Interviewer: How does a nanobody loop grip helices that mix greasy side chains with charged ones? The target is an XRE family transcriptional regulator from Haemophilus parahaemolyticus.

The target sequence is MDNLKPNAKEFYNPSPEYISGLIAIIQNKTGFSLAKIDYMLGLSRGTLRNYMRDPQTDERYRPHPYTVQFTLEELIKNLQAEKSE

The starting nanobody is QVQLQESGGGLVQAGGSLRLSCTVSGRISDSGALGWFRQAAGKGREFVAAMIWSDDTTYHTDSVKGRFTISKDSAKNTMYLQMNSLKPEDTAVYYCAHSRVFPRDFSPEFYENWGQGTQVTVSS

The predicted pose of the binder on its target:
Amino acid sequence: MDNLKPNAKEFYNPSPEYISGLIAIIQNKTGFSLAKIDYMLGLSRGTLRNYMRDPQTDERYRPHPYTVQFTLEELIKNLQAEKSE
Amino acid sequence: QVQLQESGGGLVQAGGSLRLSCTVSGRISDSGALGWFRQAAGKGREFVAAMIWSDDTTYHTDSVKGRFTISKDSAKNTMYLQMNSLKPEDTAVYYCAHSRVFPRDFSPEFYENWGQGTQVTVSS
Repeated sequence: MDNLKPNAKEFYNPSPEYISGLIAIIQNKTGFSLAKIDYMLGLSRGTLRNYMRDPQTDERYRPHPYTVQFTLEELIKNLQAEKSE
Repeated sequence: QVQLQESGGGLVQAGGSLRLSCTVSGRISDSGALGWFRQAAGKGREFVAAMIWSDDTTYHTDSVKGRFTISKDSAKNTMYLQMNSLKPEDTAVYYCAHSRVFPRDFSPEFYENWGQGTQVTVSS
């Protein structure tokens, strides 16, 4: 039940390392490309990559919104779509 | 790359104590987490306790809070679970596991590397 109470003030982790870790878990479990994950989330191609860039050195960096973080976390918990056969 | 090996399980009377060890080979990232999960016969893996490796922040499930203590020895690359006041319902295979992230809901789906497990049996 607590998993269904989004609270950005309490749970949001804006670090590129955190969202990179979530994406890596998804890719390891599914084999999905980054572009496929962008597409599944309804994001423009390249959006997730910009969330993972070094904020100190790369001007293309964008902090991820909490909604993207939450969606990736929920996707990890429900990864069954690519297990068939 | 992270490989995990549990030890320290066994048979103990209710009220007794055991200390489990989890030896880690490979690198644990700064934001990485090690956790203890347990699986009783016929059930899924349930969260017991976890720590953020870099700063010793720890969490325990409510049913073990005050009885179990998670700790580490960084020089030995080893995590421990001290289990006191053991009850028959603590009987399970205990697993240590590693995740490169530490999300707050403690779901086992976030943990990528698992040990083989160590049996803990608590007799009444």

Designer: It has to cover the nonpolar surface while leaving the charges near water or a partner. Here the binder's CDR3 loop lies against the target's Y18, G21, L22, I25 and I76, with K29, E73 and K77 alongside. Numbering is sequential along each chain. All structures and binding changes here come from computation, not measurement.

Interviewer: What does R100Y/F110H do to the binder?

Designer: It gives a large predicted loss. R100 lay against the target's G21, A24 and I25, and F110 against L22, E73, I76 and K77. The variant has no reliable pose, but polar histidine may suit that largely greasy patch poorly.

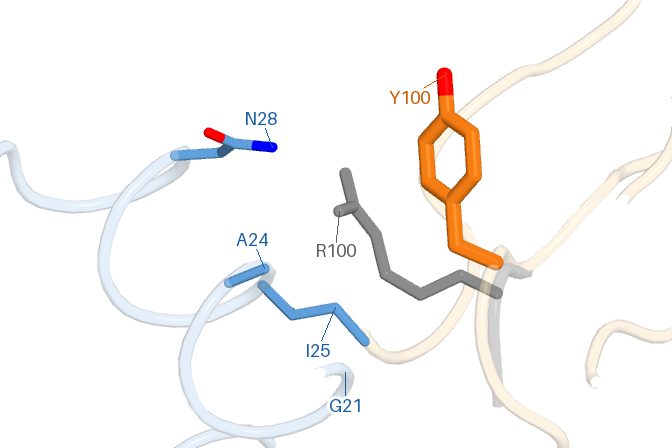
R100Y overlaid on the earlier pose near G21, A24, I25 and N28, with the old side chain gray, the new orange and target residues blue. Here and below, any dashes link polar atoms that lie close in one sampled model; the description keeps to bonds found in a majority of the models.

Interviewer: And R100P/E112I?

Designer: That is a predicted gain. P100 keeps the target's G21 and I25 while letting go of A24. I112 trades glutamate's hydrogen bond to N28 for packing against it and still touches I25, which the binder's F110 now reaches too. Replacing two charges around I25 plausibly helps, though neither swap is isolated. This becomes the parent sequence.

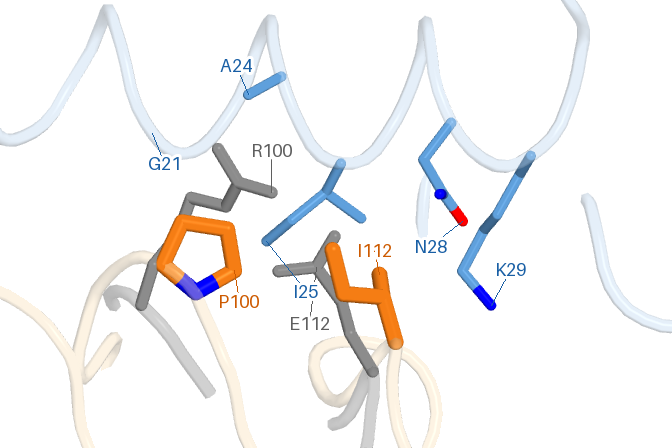
R100P/E112I beside the target's G21, A24, I25, N28 and K29.

Interviewer: How about V101K/D105W/E109Y?

Designer: The predicted loss is large. In the parent, V101 rests on the target's Y18 and G21, D105 forms salt bridges with K5 and K77, and E109 hydrogen-bonds through backbone to K29. No convincing pose emerges, but removing two acids and adding a lysine probably suits this lysine-rich site badly.

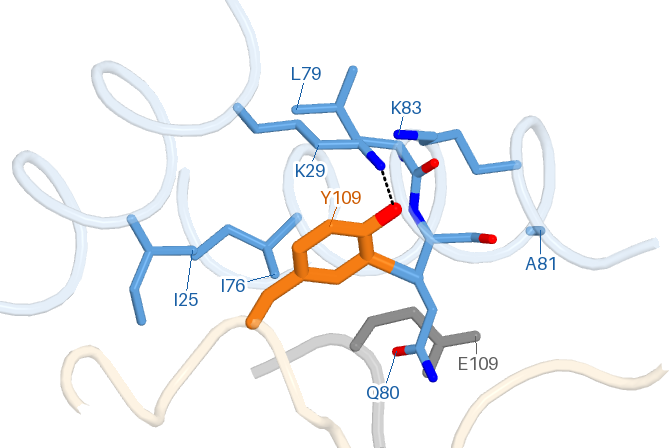
E109Y near target residues including K29, I76 and Q80.

Interviewer: What happens with S99G/D105K?

Designer: A large predicted loss, with no dependable placement. S99 only grazed the target's I25, though glycine could loosen the loop. The likelier trouble is a positive charge where aspartate paired with the target's K5 and K77.

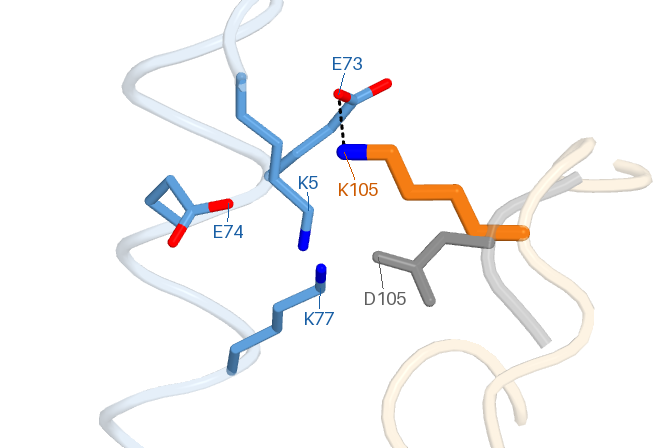
D105K with the target's K5, E73, E74 and K77.

Interviewer: And V101F/I112N?

Designer: The outcome is a large predicted loss, and the pose is uncertain. Phenylalanine may be too big for valine's place against the target's Y18 and G21. Asparagine also takes away the hydrocarbon that I112 laid on I25 and N28.

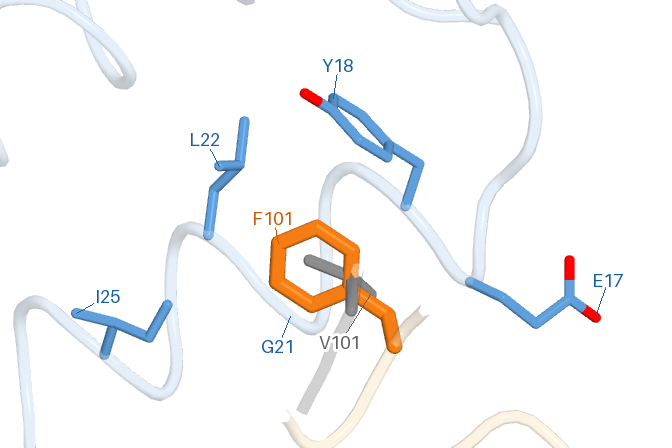
V101F among the target's E17, Y18, G21, L22 and I25.

Interviewer: What about P103F/F110L?

Designer: This brings a large predicted loss. The binder shifts: F103 reaches the target's I25, where proline only brushed Y18, and L110 leaves phenylalanine's patch for Q80. D105 exchanges its K77 salt bridge for a hydrogen bond to Q80, and E109 loses K29 and I76. The new contacts apparently cannot replace the old arrangement.

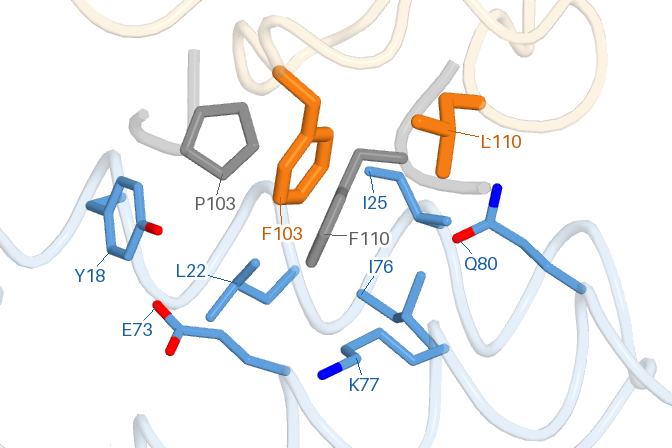
P103F/F110L near target residues including Y18, I25, I76 and Q80.

Interviewer: How does V101F/D105G fare?

Designer: It shows a large predicted loss, without a trustworthy pose. The ring may crowd the target's Y18 and G21, while glycine has no side chain to pair with K5 and K77. Either could be enough.

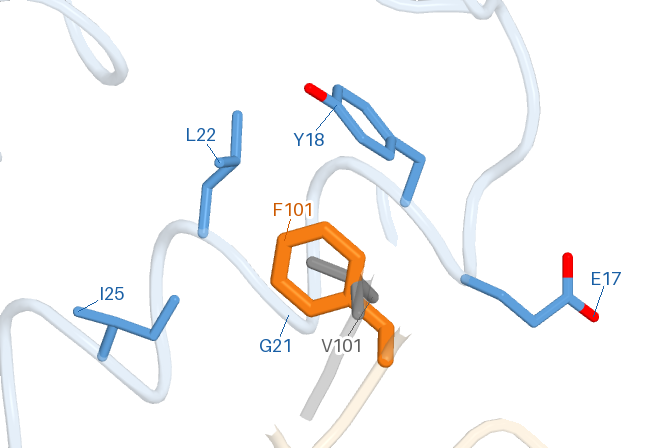
V101F beside target residues including Y18, G21 and L22.

Interviewer: And F110Y/I112V?

Designer: A large loss is predicted. Y110 keeps the target's I25, I76 and K77 and hydrogen-bonds to the backbone of E73, but no longer touches L22. V112 retains I25 and N28, and the binder's Y111 gains a backbone hydrogen bond to K29. Perhaps the hydroxyl displaces the ring and valine covers less surface, but the contacts hardly explain so big a drop.

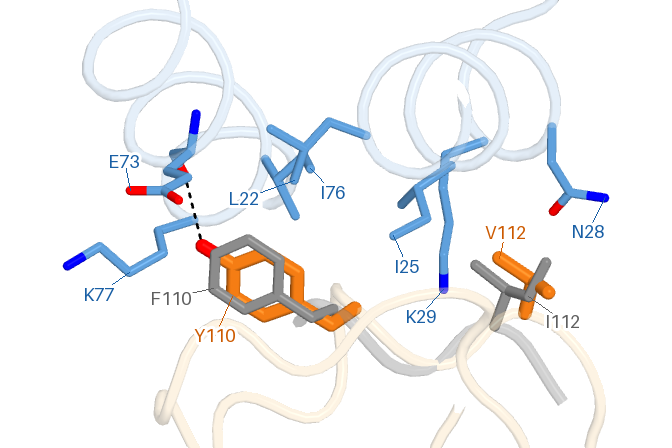
F110Y/I112V with target residues including L22, I25, N28 and E73.

Interviewer: What comes of P100G/P103L?

Designer: A large predicted loss, with the docking unresolved. P100 sat on the target's G21 and I25, and P103 skimmed Y18. Glycine gives up both packing and proline's stiffness, which may matter here, though leucine's share is unknown.

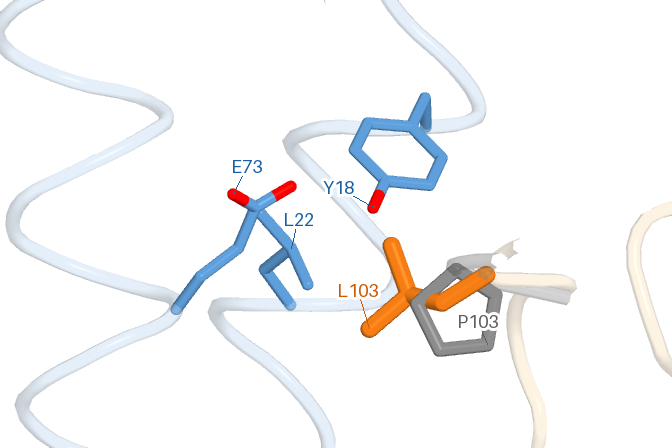
P103L overlaid on the earlier pose near the target's Y18, L22 and E73.

Interviewer: How about V101A/F110V?

Designer: The pair causes a large predicted loss. A101 keeps the target's Y18 and G21 and adds L22, and the binder's S31 in CDR1 picks up Y18. But V110 only skims I25, I76 and Q80, D105 loses its K77 bridge, and E109 leaves I76 and K77. Valine seems too small to fill the ring's place.

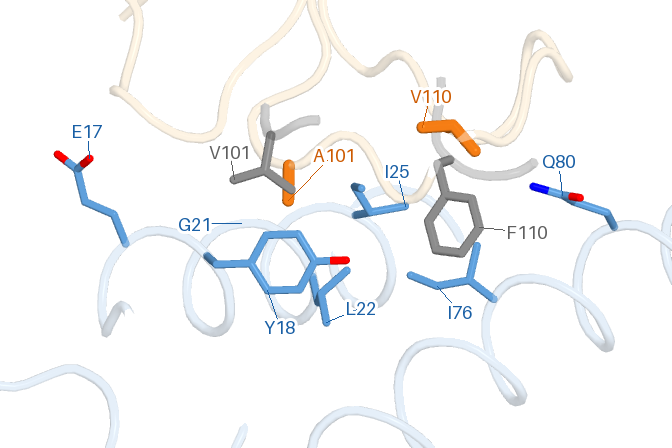
V101A/F110V near target residues including Y18, L22, I25 and I76.

Interviewer: And D105E/F110I?

Designer: Here the predicted loss is large, and no firm pose appears. Glutamate keeps the charge that paired with the target's K5 and K77 but reaches farther. Isoleucine stays greasy but lacks the flat face that spanned L22, I25 and I76. Shape may count as much as chemical class.

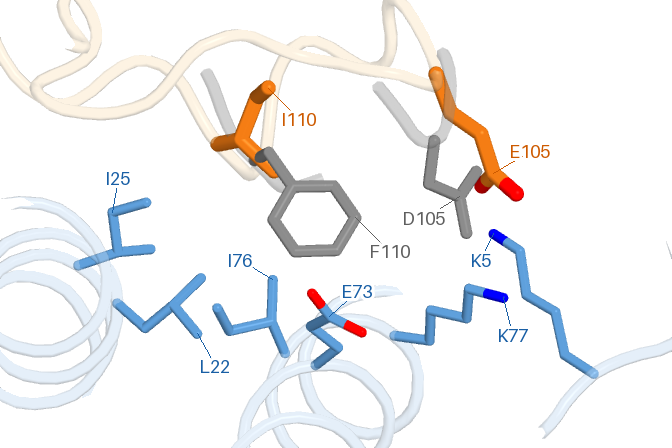
D105E/F110I with the target's K5, L22, I25, E73, I76 and K77.

Interviewer: What does D55S/S99Q/P100Y do?

Designer: It produces a large predicted loss, with no settled placement. D55, in CDR2, had no lasting target contact, and S99 hardly met I25. That makes tyrosine's bulk against the target's G21 and I25 a suspect, although glutamine adds bulk next door.

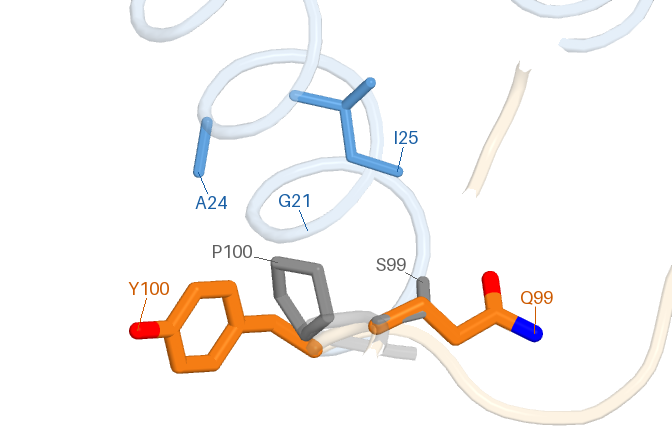
S99Q and P100Y overlaid on the earlier pose near the target's G21, A24 and I25.

Interviewer: And V101F/R104I/F110L?

Designer: These add up to a large predicted loss. Isoleucine cannot make R104's salt bridge with the target's E10, and the other swaps alter the packing on Y18, G21 and the L22 patch. Without a credible pose, the blame cannot be divided.

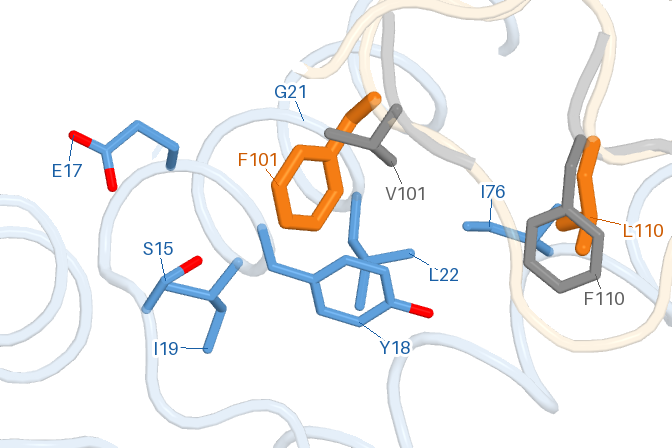
V101F and F110L overlaid on the earlier pose near target residues including Y18, G21, L22 and I76.

Interviewer: What about F102A/F110M/Y111E?

Designer: The result is a large predicted loss, and the placement is doubtful. F102 and Y111 only brushed the target's Y18 and K29, respectively, though they might support the loop. Flexible methionine is probably a poor substitute for the ring between L22 and I76.

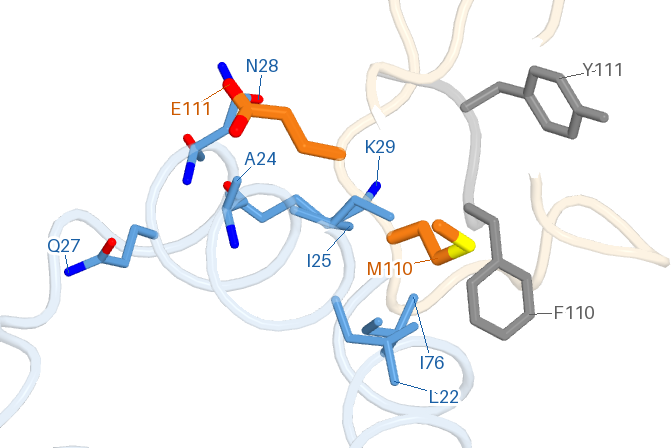
F110M and Y111E overlaid on the earlier pose near target residues including L22, I25, K29 and I76.

Interviewer: How does P103K/E109L/I112V turn out?

Designer: It is a predicted loss, though milder. K103 forms a salt bridge with the target's E73, while D105 loses its bridge to K77. L109 keeps K77 and the backbone hydrogen bond to K29 but trades I76 for Q80, and V112 still meets I25 and N28. The new charge pair seems not to repay what is given up.

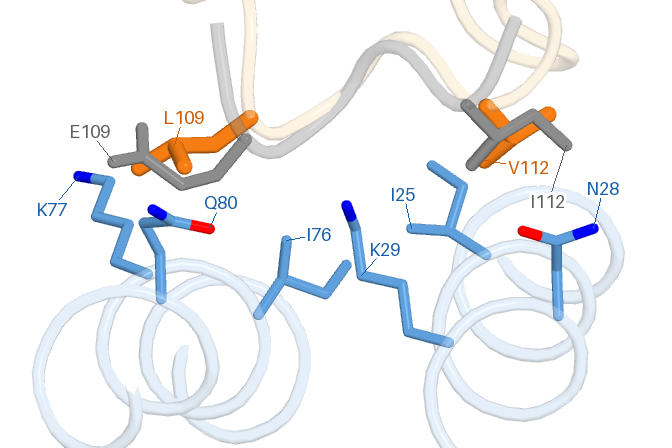
E109L and I112V near target residues including I25, K29, I76 and Q80.

Interviewer: And P100E/I112M?

Designer: That means a large predicted loss. M112 touches the target's I25 and N28 as isoleucine did, but E100 holds no stable contact where proline covered G21 and I25. A carboxylate probably prefers water to that nonpolar surface.

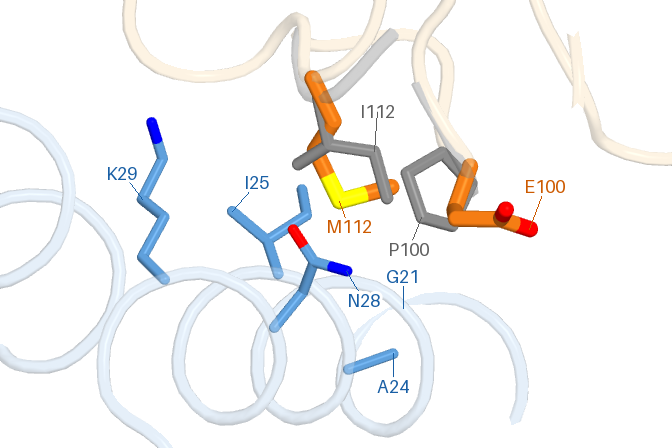
P100E/I112M beside the target's G21, A24, I25, N28 and K29.

Interviewer: What follows from P100V/F102I/I112A?

Designer: A large predicted loss, with no clear pose. Valine lacks proline's backbone constraint over the target's G21, alanine offers little to I25 and N28, and isoleucine replaces a ring that grazed Y18. Being nonpolar does not appear to be enough.

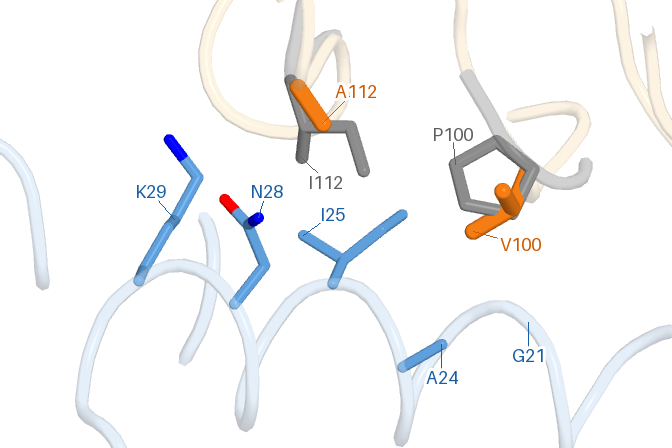
P100V and I112A overlaid on the earlier pose near target residues including G21, I25 and N28.

Interviewer: And S31G/F102M/P103S?

Designer: This gives a predicted gain and becomes the parent sequence. G31 drops serine's faint touch on the target's E17, while M102 and S103 just brush Y18, like their predecessors. The binder's R104 adds a hydrogen bond to the backbone of the target's E10. The loop may settle more comfortably, but no single swap can take the credit.

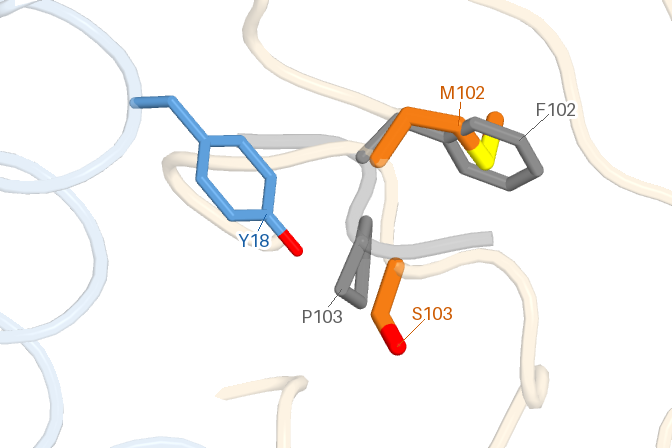
F102M and P103S next to the target's Y18.

Interviewer: Which design comes out best overall?

Designer: That one, carrying S31G/R100P/F102M/P103S/E112I. It shows a large predicted gain over the start, with a confidently modelled interface.

Its sequence is QVQLQESGGGLVQAGGSLRLSCTVSGRISDGGALGWFRQAAGKGREFVAAMIWSDDTTYHTDSVKGRFTISKDSAKNTMYLQMNSLKPEDTAVYYCAHSPVMSRDFSPEFYINWGQGTQVTVSS

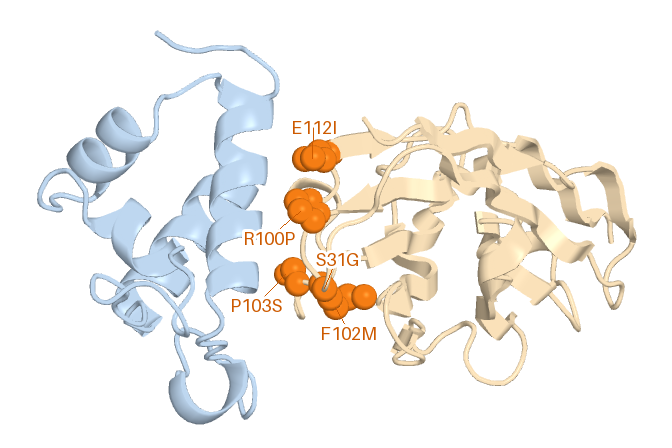
The final complex, with the target pale blue, the binder pale orange and side chains that differ from the start as orange spheres.

Interviewer: So what does this target want from a binder?

Designer: The predictions favor a closely fitted, nonpolar CDR3 center. Phenylalanine at 110 spans the target's L22, I25, E73, I76 and K77, and every variant replacing it shows a predicted loss. Compact P100 and V101 cover the surface around G21, and I112 lies on I25 and N28.

Around that center, they favor complementary charges: R104 for the target's E10, and D105 for K5 and K77. S107 and E109 also rest on K77, with E109 touching I76 and making a backbone hydrogen bond to K29. Positions 31, 102 and 103 offer some room for change.

The predictions argue against aromatic bulk or charge at 100 and 101, shrinking 112, and losing the aspartate at 105. Since the swaps all come in groups, these preferences remain inferences.